Side-chain swaps in a minibinder against an LprI family protein

A helical surface that mixes oily side chains with amides and charges of both signs poses a double problem: a binder must cover the nonpolar parts without stranding the polar ones. The target here is a lysozyme inhibitor LprI family protein from Collimonas sp. All structures and binding effects below are computed, not measured.

Target sequence: MFKVGVAVVIAVLFFHANSFADDGKSFTKQFYICEKKADAVTPEILDCVSQEFTKQDVRLNKAYRDLLSKLPQEKAEELRKVQRAWLGYVQAKCSFLYDGHELSGQEDRVAANYCSIQERAERATDLELLSNRF

Starting binder, 86 residues: MTKEELKKEGRKLVKEMIKILNKASKEIGFLIRDLKEAFEIALDGGDSEFFESIANSAAKFIKDEKDKEKYKKLIEEVKEILKKLS

Predicted structure:
């Protein structure tokens, strides 16, 4: 009995280490390859972010519409309100990270764009998990 | 205008807004992404004031005064479309 419990714990840790959707902060492998090739060159990093956005946006919109399709009308309207609030939060947060002062360097501008795709990946994961419960 | 014609016109106006933002800065792609998403969310349940709130946050990055005035006028045109769709 307890030997089985230990094996289950090990398996859970193994699955968590191998999950691509475990925290919603992971991007596609292609993003990390793109980022490495960019070698801290800001215009190239921003292009990598733009490409990843396309993928995460498709993922997010699919998760959102899938969940909406499973909800009764009143709950679907509540979800629309949550999504509006979520986007308002994302814009405020990522704009806060954008310094806009040239003296702070390009990393702050990259940080705001990175924030944009990170928040979308996390939201997509949240919606995917919720959709699986219905 | 049909609902589909209104949606198409709204997307066209948002594309014009995006051109102004791209001219203003190559580093505010995150705001352009928010603007696109705000319009699509607003289409799906109608909240022209939500769209305006998101769109206005980017206006401060437009330094050319003629471009800023055009951008704000486009906001109002998109709001009118969203009101007709709601």
């Amino acid at each position: 009995m307890f030997k089985v419990g230990v094996a289950v714990v090990i398996a859970v840790l193994f699955f968590h280490a191998n999950s691509f959707a475990d925290d919603g902060k992971s991007f596609t492998k292609q993003f990390y390859i793109c980022e490495k090739k960019a070698d801290a060159v800001t215009p190239e990093i921003l292009d990598c972010v733009s490409q990843e956005f396309t993928k995460q946006d498709v993922r997010l919109n699919k998760a959102y519409r899938d969940l909406l399709s499973k909800l009764p009308q009143e709950k679907a309207e509540e979800l629309r309100k949550v999504q509006r609030a979520w986007l308002g939060y994302v814009q405020a947060k990522c704009s806060f990270l954008y310094d806009g002062h040239e003296l702070s360097g390009q990393e702050d501008r990259v940080a705001a764009n990175y924030c944009s795709i990170q928040e979308r990946a996390e939201r997509a994961t949240d919606l995917e998990l919720l959709s699986n419960r219905f | 205008m049909t609902k589909e014609e209104l949606k198409k016109e709204g997307r066209k106006l948002v594309k014009e807004m995006i051109k102004i933002l791209n001219k203003a800065s190559k580093e505010i792609g995150f705001l352009i992404r928010d603007l696109k998403e705000a319009f699509e969310i607003a289409l799906d349940g109608g909240d022209s004031e939500f769209f305006e709130s998101i769109a206005n946050s980017a206006a401060k990055f437009i330094k050319d005064e003629k471009d800023k005035e055009k951008y704000k006028k486009l906001i109002e045109e998109v709001k009118e479309i969203l009101k007709k769709l709601s």

Residues belong to the binder unless labelled as the target's. The starting design binds through its second and third helices and nearby loops. Each trial modifies the best design so far, and swaps carry forward only where stated.

Trial 1 swaps E to D at position 27, A to G at 38 and D to V at 47. Predicted affinity stays about where it was. The shorter D27 keeps the salt bridge to target R109, while V47 still touches target R84 but cannot pair with its charge. New packing elsewhere may compensate.

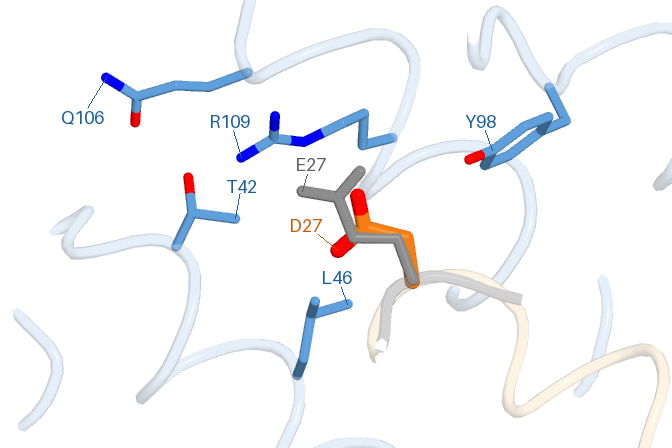
E to D at 27 near target L46, Y98 and R109, with the old side chain gray, the new orange and target residues blue. Dashes in these pictures mark polar contacts in a single prediction; a bond that most other predictions lack is treated as absent in the text.

Trial 2 swaps R to S at position 33 and I to M at 75. The model says this strengthens the interface, and both carry forward. On the second helix, R33 hydrogen-bonds to target N113 and S116, whereas S33 bonds to target D57 and R120. A small neutral residue may sit more easily beside that arginine. Position 75 makes no lasting target contact, though its effect is not isolated.

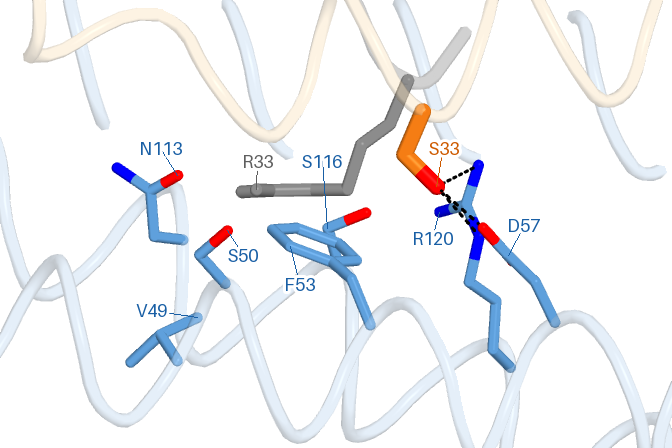
R to S at 33 near target F53, D57, N113 and R120.

Trial 3 swaps E to Y at position 27 and E to Q at 37. We would expect stronger binding, and both carry forward. In its loop, Y27 gives up the salt bridge to target R109 but adds packing against target L46, Y98 and Q106. Q37 keeps the hydrogen bond to target N61 while removing a negative charge near target D57. Broader packing, reduced repulsion or both could be responsible.

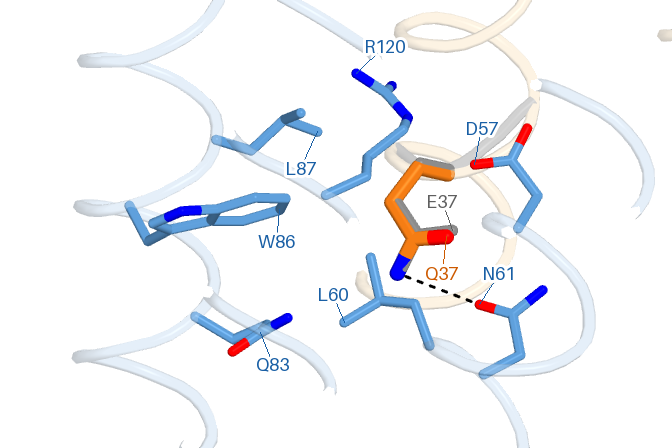
E to Q at 37 near target D57, L60, N61 and L87.

Trial 4 swaps D to L at position 44 and S to T at 57. With these in place, predicted binding falls sharply. L44 rests on target R80, which the aspartate only grazes, and T57 retains the hydrogen bond to target Q91. These contacts do not explain the drop, though F30 loses its backbone hydrogen bond to target N113.

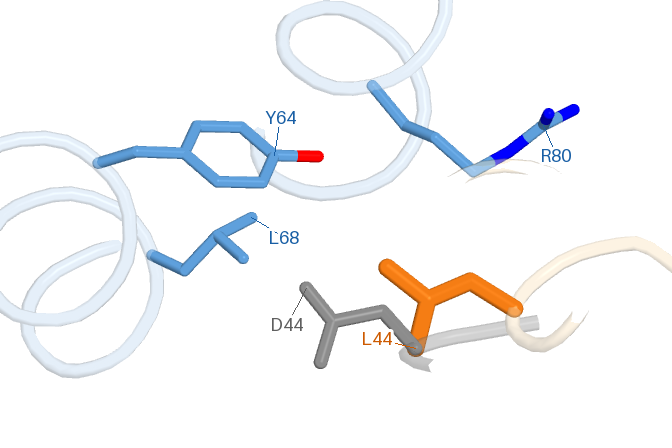
D to L at 44 near target Y64, L68 and R80.

Trial 5 swaps L to H at position 31 and I to T at 41. The model expects greatly diminished binding and cannot place the binder reliably. L31 normally lies against target Q91, and I41 against target Q83 and L87. More polar replacements may undermine this packing along the second helix.

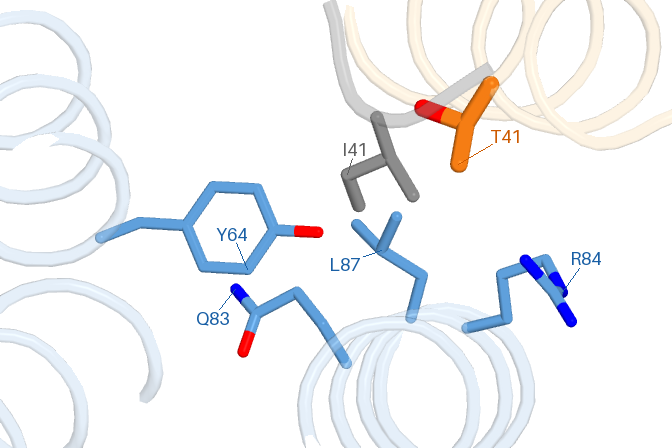
I to T at 41 near target Q83, R84 and L87.

Trial 6 swaps S to T at position 25, F to L at 50 and S to K at 53. Judged against the best design so far, these confer much weaker predicted binding. L50 keeps target L87 but exchanges target R84 for G88, perhaps missing the ring's broad face against arginine. Positions 25 and 53 make little contact in either form.

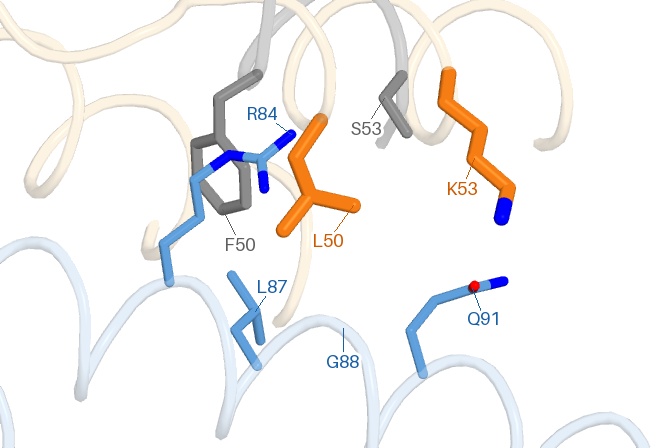
F to L at 50 and S to K at 53 near target R84, L87 and Q91.

Trial 7 swaps R to Y at position 11, I to V at 18 and I to F at 54. Computed affinity falls steeply. Y11 removes a like charge near target R65, and position 18 lies off the interface. F54 loses the backbone hydrogen bond to target Q91, and Y27 loses its own to target N113, suggesting that added bulk disturbs the fit.

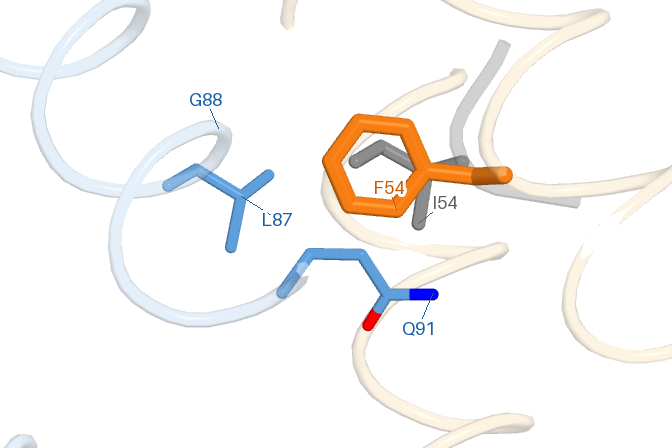
I to F at 54 near target L87, G88 and Q91.

Trial 8 swaps K to Y at position 26, F to E at 30 and A to I at 38. The model says these greatly weaken the interface, leaving no dependable pose. K26 and A38 only brush the target, but F30 nestles among target F53, C94, S95, Y98, A112 and N113. Burying a carboxylate there is probably costly.

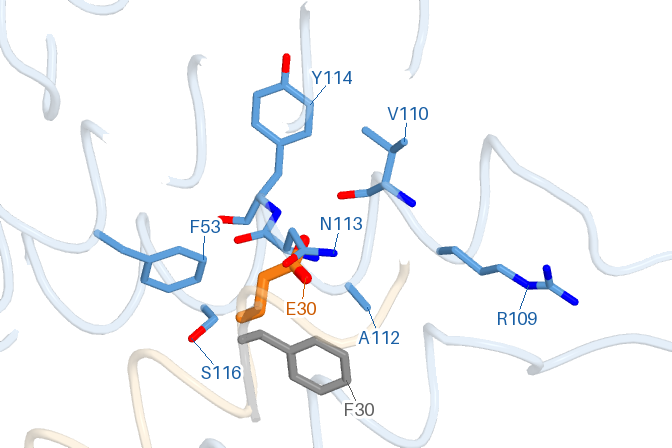
F to E at 30, overlaid on the earlier pose, near target F53, A112 and N113.

Trial 9 swaps L to I at position 31 and F to A at 50. We would expect far weaker binding, and the placement is uncertain. Alanine probably cannot cover target R84 and L87 as the ring does, and isoleucine's different branching may fit poorly against target Q91.

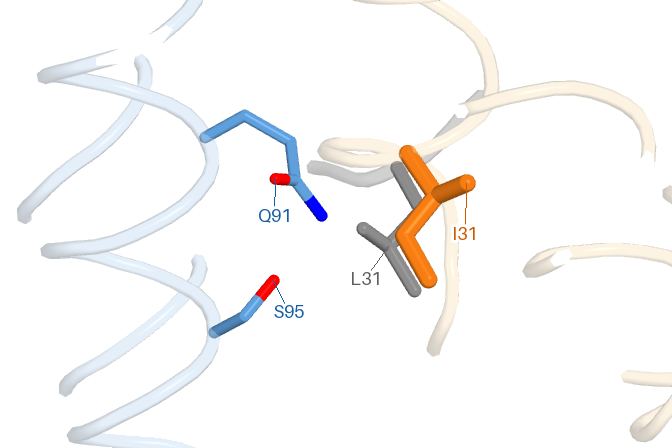
L to I at 31 near target Q91 and S95.

Trial 10 swaps F to I at position 30 and Q to L at 37. With these in place, modelled binding drops heavily. I30 touches only target N113 and S116, losing the aromatic neighbours. L37 gains target W86 but cannot hydrogen-bond to target N61. Hydrophobicity alone seems insufficient at one or both positions.

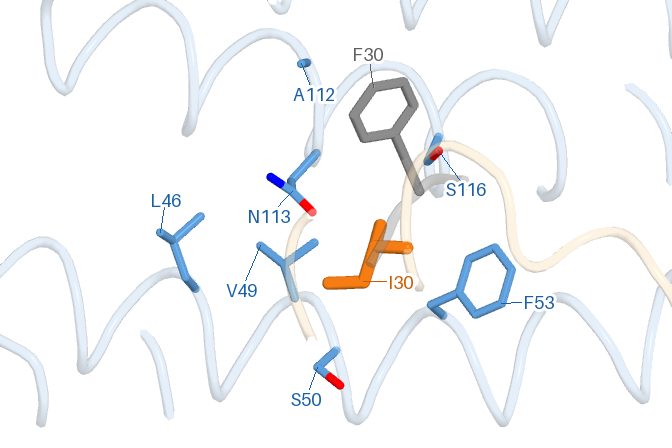
F to I at 30 near target F53, N113 and S116.

Trial 11 swaps F to E at position 30 and D to F at 34. Given these, the model expects much diminished binding. E30 retains only target F53. F34 packs widely, reaching target L87, V90 and C94, but forfeits the salt bridge to target R120. The new ring apparently cannot offset these losses.

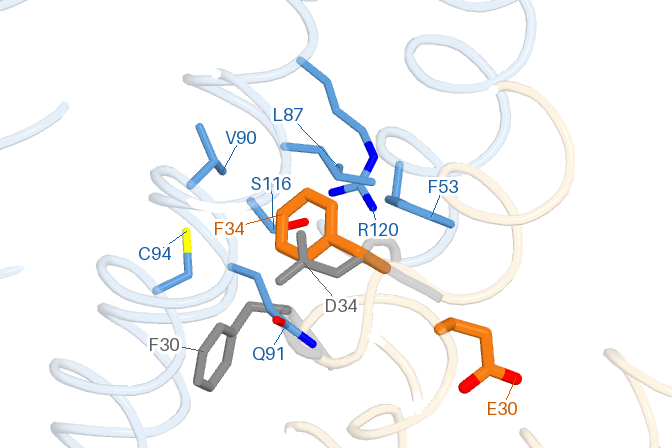
F to E at 30 and D to F at 34 near target F53 and R120, with the old binder overlaid on the new pose.

Trial 12 swaps R to D at position 11, I to Y at 28 and F to D at 30. Together they confer far poorer predicted binding. D11 removes the like charge near target R65, and position 28 adds target R109 to its contact with target Y98. However, D30 keeps only target F53 and the binder shifts, again suggesting that an acid cannot replace this ring.

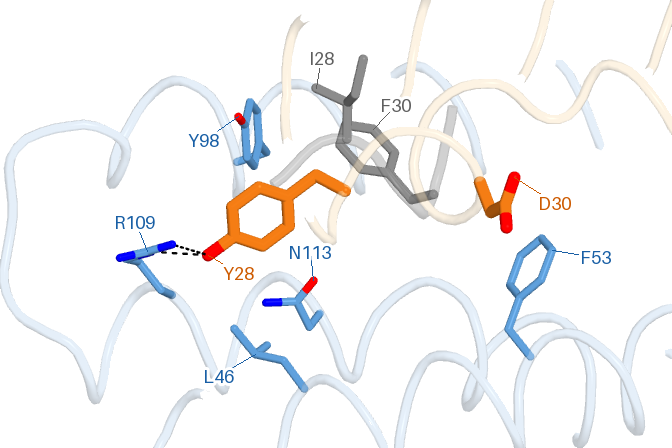
F to D at 30 and I to Y at 28 near target F53 and Y98, with the old binder overlaid on the new pose.

Trial 13 swaps Q to L at position 37 and I to T at 54. Predicted affinity falls sharply, and no trustworthy pose emerges. Leucine lacks the amide that bonds to target N61, while threonine offers less nonpolar surface to target L87 and Q91. Either could matter.

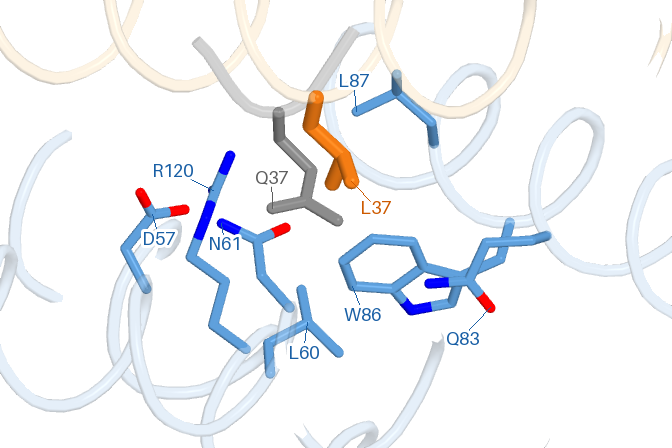
Q to L at 37 near target L60, N61 and L87.

Trial 14 swaps F to Y at position 30 and L to K at 31. The model reports a much weaker interface. Y30 hydrogen-bonds to the backbone of target C94 but loses target F53 and N113, which K31 now contacts instead of target Q91. This suggests that the helix sits differently, and Y27 also loses packing.

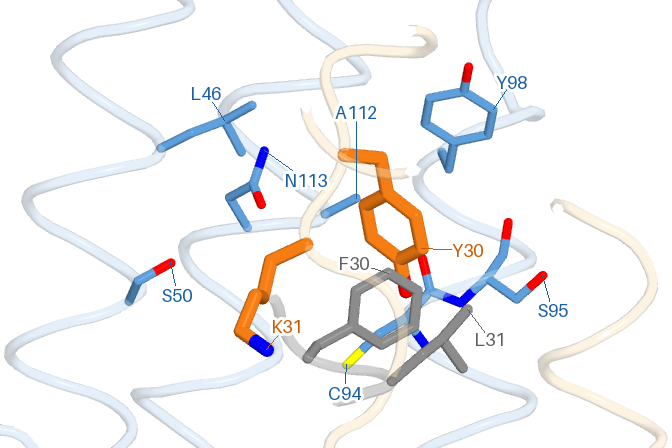
F to Y at 30 and L to K at 31 near target C94, Y98 and N113, with the old binder overlaid on the new pose.

Trial 15 swaps I to V at position 18, S to A at 33 and F to Y at 61. We would expect stronger binding, and all three carry forward. On the third helix, Y61 stays against target Y98 and adds a hydrogen bond to target D99, a plausible source of the gain. A33 keeps target F53 and the backbone bond to target R120, so serine's hydroxyl appears dispensable. V18 remains off the interface.

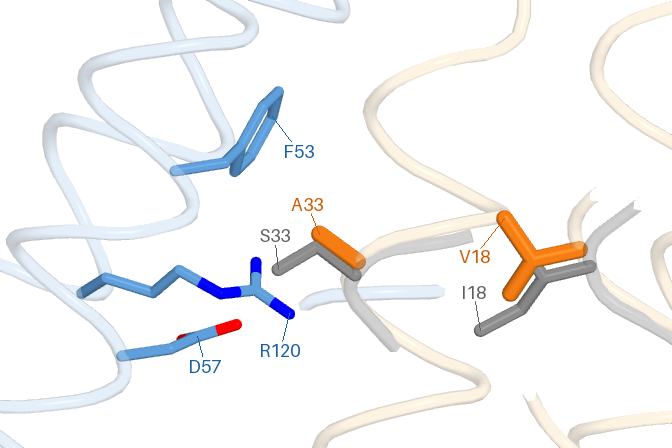
S to A at 33 and I to V at 18, with target F53, D57 and R120.

Trial 16 swaps L to I at position 31, E to K at 40 and I to V at 54. With these in place, predicted binding falls steeply. I31 loses target Q91, and the shorter V54 loses target L87. K40 trades a salt bridge with target R65 for one with target D57. Thinner packing, the reversed charge or both may be responsible.

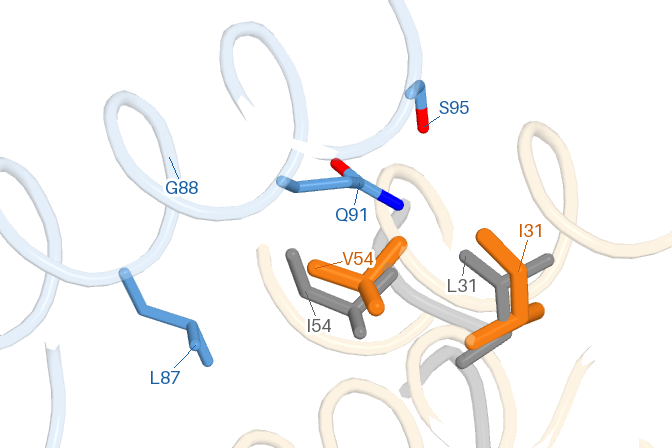
I to V at 54 and L to I at 31 near target L87, Q91 and S95.

The best design overall comes from trial 15 and is predicted to bind far better than the start. It carries V18, Y27, A33, Q37, Y61 and M75.

Final sequence: MTKEELKKEGRKLVKEMVKILNKASKYIGFLIADLKQAFEIALDGGDSEFFESIANSAAKYIKDEKDKEKYKKLMEEVKEILKKLS

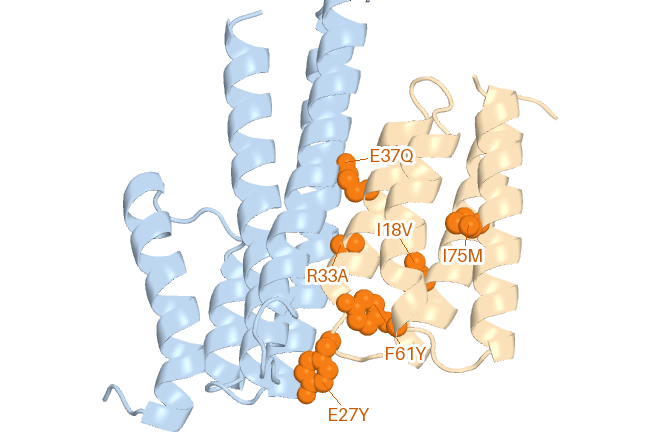
The final complex, with the target pale blue, the binder pale orange and changed side chains as orange spheres.

The predictions favor aromatic packing supported by matched polar groups, although no swap is tested alone. They favor phenylalanine at 30 among target F53, Y98 and A112, tyrosines at 27 and 61 against target Y98, and nonpolar L31, I41, F50 and I54 along the target helix bearing L87 and Q91. Position 33 suits a small residue and 37 a neutral amide, while acids at 34 and 40 meet target R120 and R65. The predictions argue against replacing F30, especially with an acid, shrinking F50, reshaping L31 or I54, and trading the polar contacts at 34 or 37 for hydrophobic bulk.